The starting design is a 117-residue nanobody that sits against the helices of a sigma factor-like helix-turn-helix DNA-binding protein from Clostridium. All structures and outcomes described here are model predictions rather than experimental results.

Target sequence: MNNTAKRIKKYKELKADIVDIDIRLEDKEDKQLLEVRRAKELEVRRIENALTVLTDPHKEIIEEVLINNRNYSYMQERLNLSYSRVKQLEGIALKKMQKYLP

Starting design: EVQLVESGGGLVQPGRSLTLSCAASGFTVSLNTMGWYRQAPGKQRELVAAIYFDSIKYADSVKGRFTISRDNAKNSIYLQMNSLRPEDTALYYCAARKLFGPSSSYWGQGTQVTVSS

Predicted complex (target, then binder):
């Protein structure tokens, strides 16, 4: 599995984790939990920055397939493209993002 | 330098609605975790709702009735409170958690919501 794609797929979970950590920190102070929060926040910012280098249809494919977990048939129908073409565009998008997600 | 100013509290009848507002200065609401907490007399402060970007969490007791939202242009968050119950009576606080720096949390002074016949 592509490591860049694996990182992007965690985007929604990372944001939910940050909210949960902040709730826990109101119960008691925890320096290690704060460090975990900082790491997750930075990862979110790196993913968002990497998305800014994309234009449609690359950006839409990454957002719907990797972040919103849509299947490729959804994108094929939406873009009026073959499966292989959607996969090709996804690969191009991931390569462009990889520079900002080392 | 960080300020959180709540408004919109008041006395309302059960079943009615209120909107709370929190205006922030000294930091950007869209880049930080923001939340609403409440404290009734003699009880511990509890989370009502929290928002970070599009990630939202509600207390179970308010799900379906309360909605947190954010207006980046006004650097503000809101709490829409529908179907209010006497149990919602509390002092409502706006809170922020900044990612970096020595401070962990920032709190407003609170706005009172009283739900009574």

Numbering runs sequentially along each chain and follows no antibody scheme. In the binder's CDR2, Tyr52 lies across target Lys15, Ile18 and Val19 and hydrogen-bonds to Glu41. Binder Phe53, Asp54 and Ser55 gather around target Lys15, while binder Lys57 pairs with target Asp20. From CDR3, Arg97 forms salt bridges with target Asp22 and Glu26, and Leu99 rests on target Glu41. Thr33 of CDR1 hydrogen-bonds to target Asp22 and Arg37, and framework residues Tyr37 and Leu47 meet target Glu26 and Ile23, respectively. Each mutant is made from, and compared with, the working design, meaning the best one so far.

Should Y52R be made, predicted recognition of the target deteriorates sharply. The binder gives up a ring that covers target Ile18 and Val19 and a hydroxyl that bonds to Glu41. The mutant has no reliable pose, so the reason is an inference: a flexible, charged arginine is probably poor cover for this largely nonpolar patch.

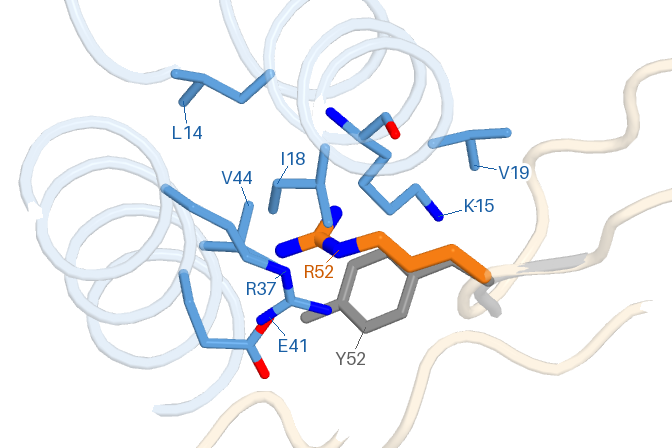
Y52R laid onto the earlier pose near target Ile18, Val19 and Glu41, with the old side chain gray, the new one orange and target residues blue. Only one of the repeated predictions is pictured each time, with dashes for its possible hydrogen bonds; a bond that most other predictions lack is treated as absent in the text.

Grafting D54E onto the working design loosens its predicted grip. Binder Asp54 forms a salt bridge with target Lys15, and although glutamate keeps the charge, the mutant cannot be placed with confidence. The extra methylene may carry the carboxylate beyond its best position.

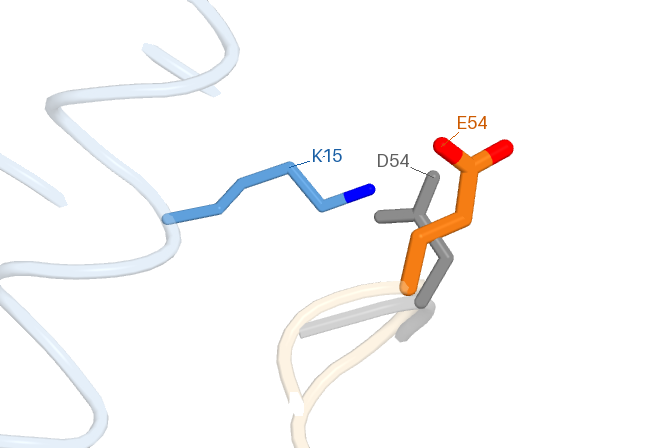
D54E beside target Lys15.

Introduce D54E and R97H together and the result is a steep decline in predicted binding, with no dependable pose. Histidine is shorter than arginine and mostly neutral, so it is unlikely to preserve the salt bridges to target Asp22 and Glu26. Since D54E alone costs less, R97H appears to add damage of its own.

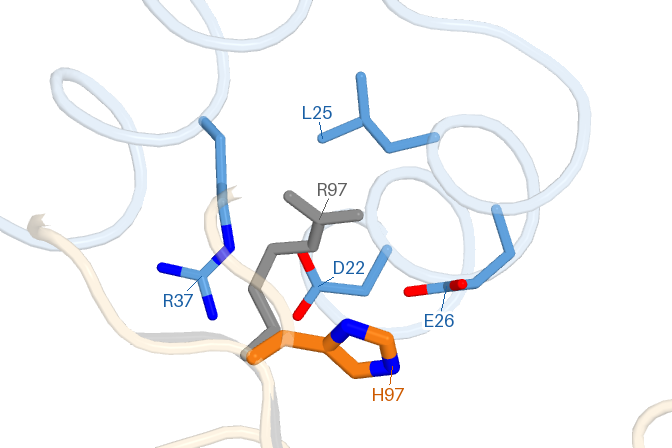
R97H laid onto the earlier pose among target Asp22, Leu25, Glu26 and Arg37.

The D54F mutant's modelled grip is looser than the working design's. Phenylalanine could in principle lean on the aliphatic stem of target Lys15, but it cannot replace the salt bridge, and no clear binding mode emerges. Nonpolar bulk seems a poor exchange for the short acid.

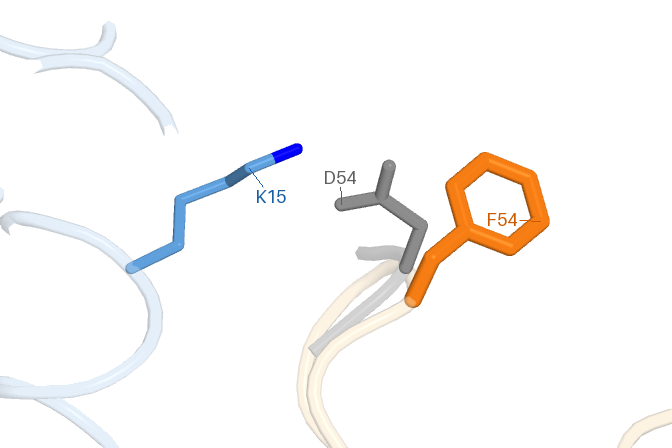
D54F next to target Lys15.

Computationally, the binder carrying D54R and S55T binds less well than the working design, and its placement is uncertain. Arginine puts a positive charge where aspartate pairs with target Lys15. Threonine adds a methyl group where serine hydrogen-bonds to the backbone of target Ala16. Repulsion is a plausible cause, though the two effects cannot be separated.

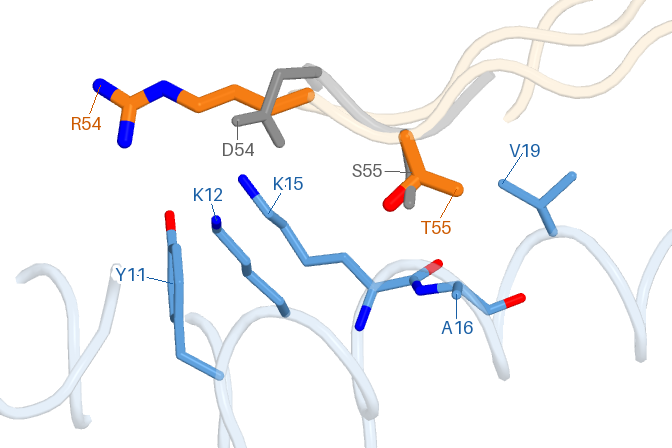
D54R and S55T laid onto the earlier pose near target Lys12, Lys15 and Ala16.

Should L99V be made, recognition is predicted to improve greatly, and this mutant becomes the working design. Where leucine rests on target Glu41, valine lies against Leu34 and Arg37, and its backbone hydrogen-bonds to target Arg38. Its neighbours adjust too: binder Phe100 reaches target Arg45, and binder Arg97 trades its salt bridge with target Asp22 for one with Glu29, adding a hydrogen bond to the Leu25 backbone. The shorter, branched side chain probably lets the whole of CDR3 settle more favorably.

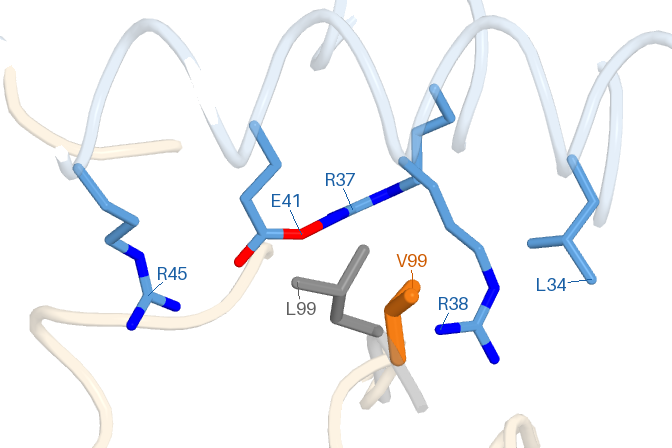
L99V among target Leu34, Arg37, Arg38 and Glu41.

Grafting K57Y onto the working design greatly loosens its computed grip. Binder Lys57 bridges to target Asp20 while touching Ile23. Tyrosine offers nonpolar surface but no positive charge, so the missing ion pair is a likely cause, although there is no trustworthy pose to confirm it.

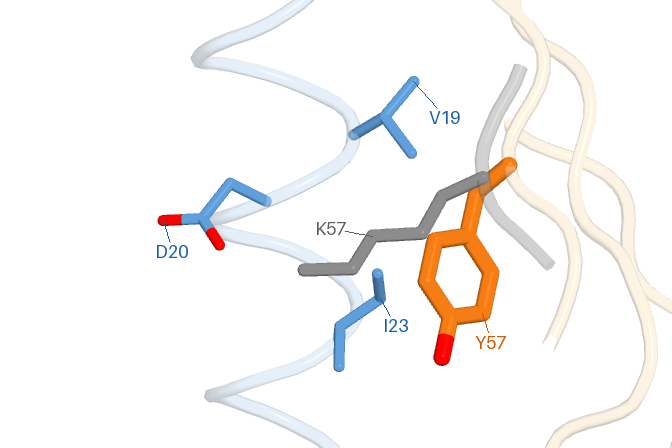
K57Y near target Val19, Asp20 and Ile23.

Introduce F53D with K57R and predicted binding improves, so both substitutions are carried forward. Binder Phe53 simply leans on target Lys15 and Glu48, whereas aspartate keeps the Lys15 contact and adds a salt bridge to it, at the price of sitting near the like-charged Glu48. Binder Arg57 does what lysine does, pairing with target Asp20 and touching Ile23. The new salt bridge is an attractive explanation, but neither substitution is tested alone.

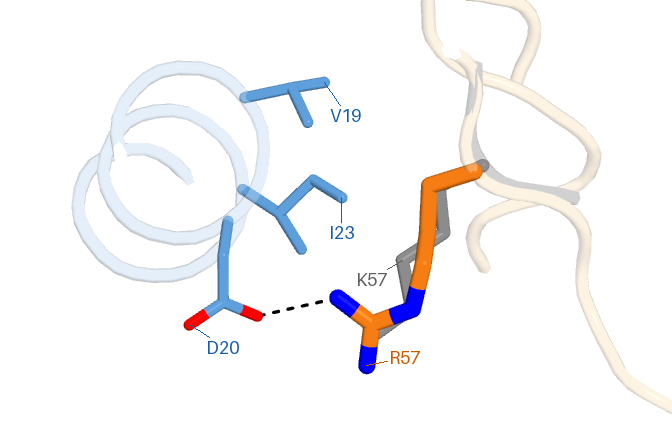
K57R alongside target Val19, Asp20 and Ile23.

The V99R mutant's expected grip is looser than before. Arginine gains a salt bridge with target Glu41 but gives up valine's contacts with Leu34 and Arg37. The backbone hydrogen bonds from binder positions 99 and 101 to target Arg38 also disappear. The seating of the loop appears to be worth more than the added ion pair.

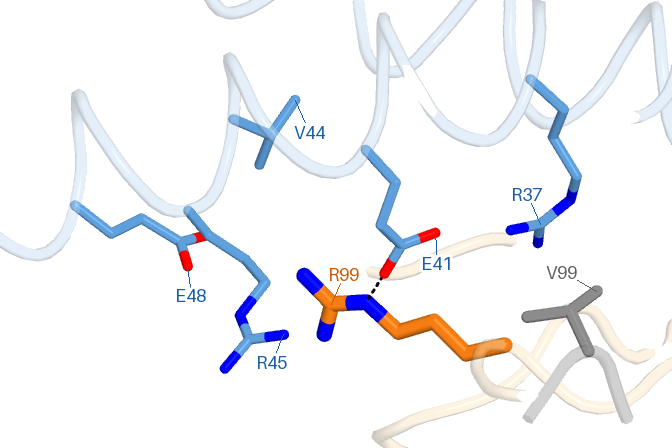
V99R near target Arg37, Glu41 and Arg45, with the old binder laid onto the new pose.

Computationally, the binder carrying S55E and R57I binds far less well than the working design and finds no convincing pose. Isoleucine cannot maintain the salt bridge to target Asp20, while glutamate brings length and charge to a spot where serine bonds to the backbone of target Ala16. Either change could account for the loss.

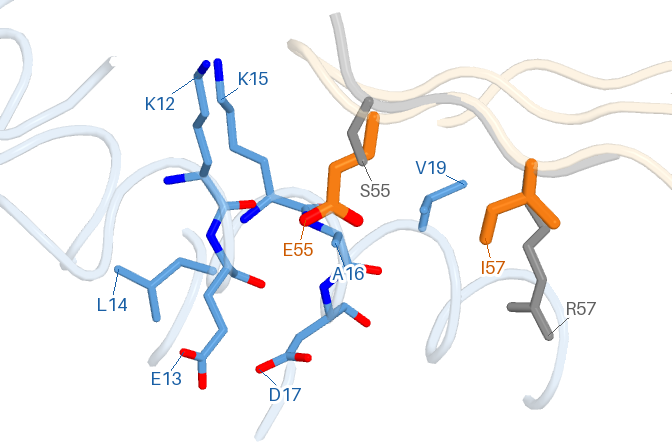
S55E and R57I laid onto the earlier pose near target Lys15, Ala16, Asp17 and Val19.

Should Y52V and D54Q be made together, modelled recognition deteriorates badly. Valine is probably too small to span target Lys15, Ile18 and Val19 as the tyrosine ring does, and glutamine lacks the charge for a salt bridge with Lys15. The pose is unresolved, as is each substitution's share of the harm.

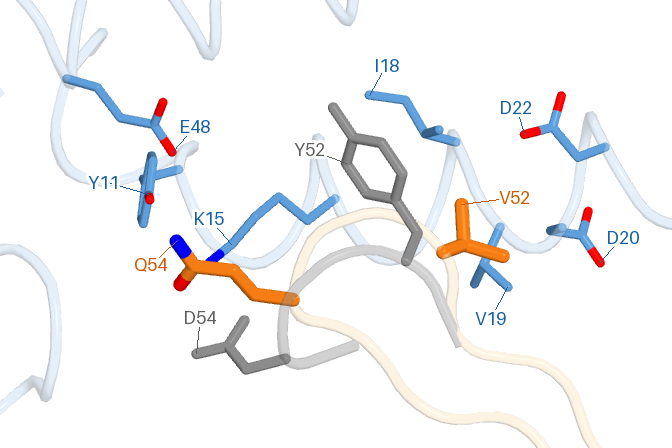
Y52V and D54Q laid onto the earlier pose near target Lys15, Ile18 and Val19.

Grafting L31Y and D54W onto the working design weakens its predicted hold severely. Binder position 31 only grazes target Glu41, whether it holds leucine or tyrosine. Tryptophan finds target Tyr11 and Lys12 but forfeits the salt bridge to Lys15, with which binder Ser55 also loses contact. Binder Val99 gains a contact with target Glu41. These shifts point toward position 54 as the trouble, without isolating it.

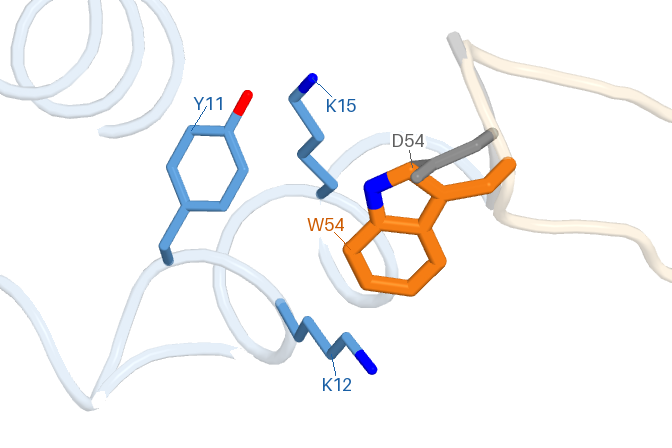
D54W among target Tyr11, Lys12 and Lys15.

Introduce A50I and what follows is a large drop in computed binding. Binder Ala50 already touches target Ile23 with just a methyl group. Isoleucine probably overfills that space and pushes the surfaces apart, though the mutant's pose is too uncertain to show this.

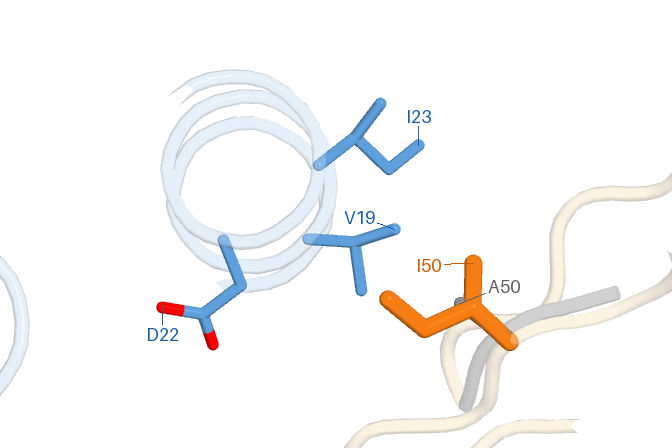
A50I facing target Val19, Asp22 and Ile23.

The S55D mutant's predicted grip is much looser than before, and it has no settled pose. Binder Ser55 lies against target Lys15 and hydrogen-bonds to the Ala16 backbone. A carboxylate is costly to strip of water, and this one would follow binder Asp53 and Asp54 directly, so the position may simply not tolerate an acid. That reading also fits the mutant containing S55E.

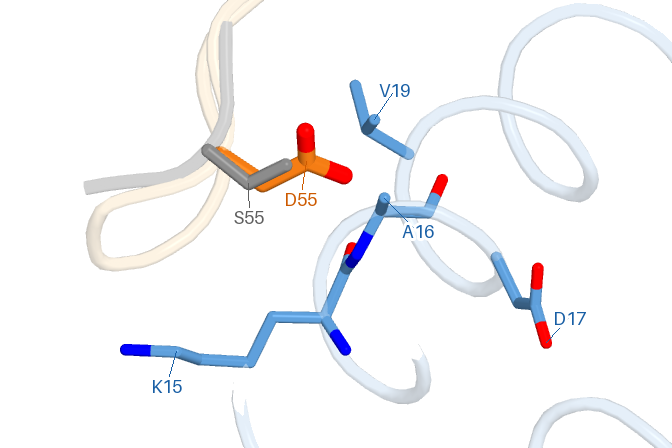
S55D laid onto the earlier pose near target Lys15, Ala16, Asp17 and Val19.

Computationally, the binder carrying L31R and S55V binds better than the working design and takes its place. Where leucine hardly reaches target Glu41, arginine forms salt bridges with both Glu41 and Glu48, despite the like charge of target Arg45 nearby. Valine gives up serine's hydrogen bond but lies against target Val19 as well as Lys15. Binder Phe100 gains contacts with target Arg38 and Leu42, while binder Ser103 leaves target Leu34. Both new side chains seem suited to their surroundings, and the gain belongs to the pair.

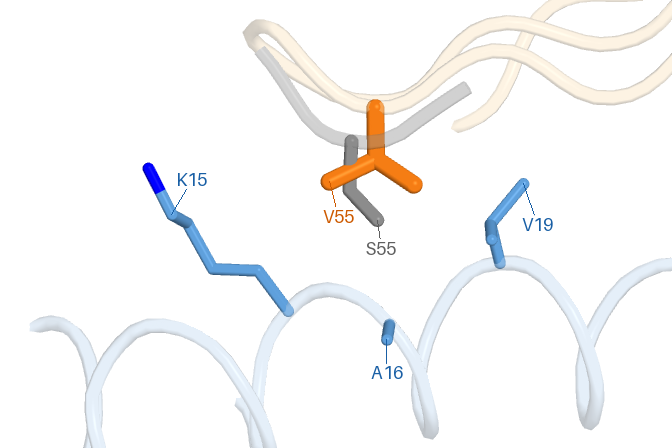
S55V against target Lys15, Ala16 and Val19.

Should Y52Q and V99M be made, recognition is expected to fall steeply. Of tyrosine's contacts, glutamine keeps only target Val19. Methionine moves to target Lys15 and Val44, and its backbone bonds to Arg37 instead of Arg38. CDR3 picks up other backbone hydrogen bonds, but binder Arg31 loses its bridge to target Glu41 and binder Arg57 leaves target Val19. Together, the substitutions seem to shift the interface into a poorer arrangement.

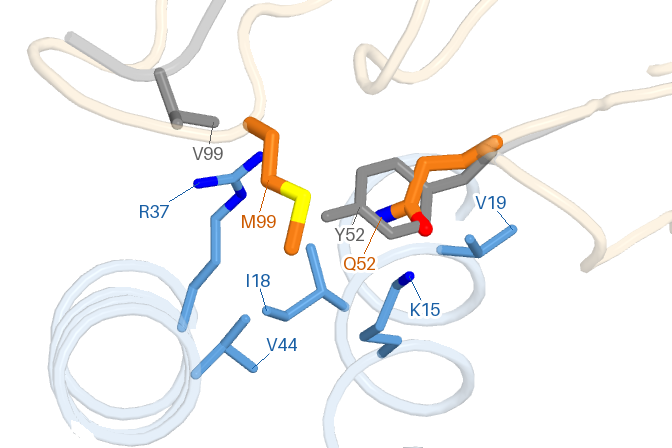
Y52Q and V99M near target Lys15, Val19, Arg37 and Val44, with the old binder laid onto the new pose.

Grafting T33S onto the working design loosens its modelled grip by a wide margin. Serine keeps both the hydrogen bond and the packing with target Asp22, and elsewhere binder Phe100 exchanges target Arg38 for Arg45. The contacts do not explain so large a loss from removing a methyl group.

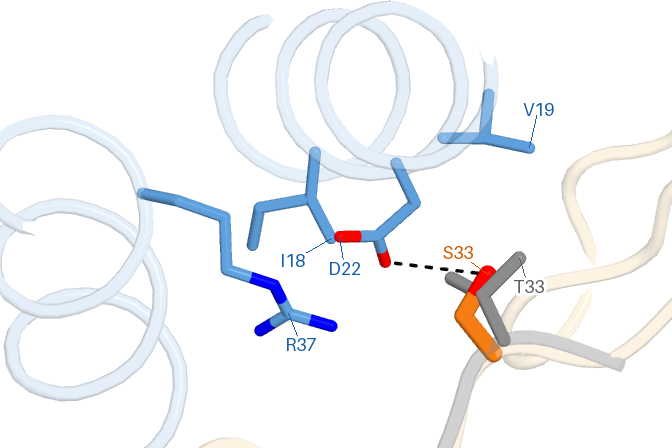
T33S among target Ile18, Val19, Asp22 and Arg37.

Introduce R31E with S104A and predicted binding declines heavily. Binder Glu31 makes no stable contact, so the bridges to target Glu41 and Glu48 vanish. Alanine loses only serine's faint touch on target Glu29, and binder Ser103 regains target Leu34. Reversing the charge opposite two glutamates is the likelier cause, although it is not tested separately.

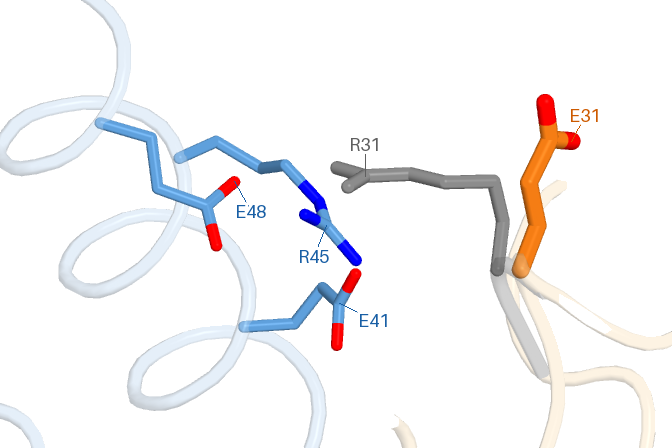
R31E opposite target Glu41, Arg45 and Glu48.

The best design of the series carries L31R, F53D, S55V, K57R and L99V. It is predicted to bind far better than the starting design, and its interface is modelled with confidence.

Final design: EVQLVESGGGLVQPGRSLTLSCAASGFTVSRNTMGWYRQAPGKQRELVAAIYDDVIRYADSVKGRFTISRDNAKNSIYLQMNSLRPEDTALYYCAARKVFGPSSSYWGQGTQVTVSS

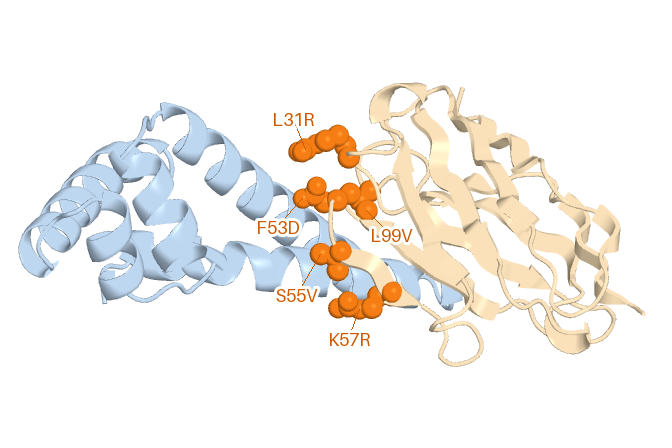
The whole final complex, with the target pale blue, the binder pale orange and the side chains that differ from the start as orange spheres.

Against this target, the predictions favor a close-fitting, largely nonpolar core ringed by complementary charges. In the core, binder Tyr52 supplies an aromatic ring over target Ile18 and Val19, Ala50 stays small against target Ile23, and Thr33 keeps both its hydroxyl and its methyl beside target Asp22. Compact valine at binder position 99, seated on target Arg37 and Arg38, gives the clearest gain from a single substitution.

Around the core, the favored binder presents Arg31 to target Glu41 and Glu48, Arg57 to target Asp20, Arg97 to target Glu26 and Glu29, and the short acid Asp54 to target Lys15. Binder Asp53 and Val55 also suit the surroundings of that lysine, although they, like Arg31 and Arg57, show their benefit only in paired substitutions.

The predictions argue against replacing binder Tyr52, Asp54 or Thr33, adding bulk at position 50, placing an acid at 55, lengthening the side chain at 99, or removing the positive charges that face the target's acids. A new contact is unlikely to help if it displaces those that already seat the loops.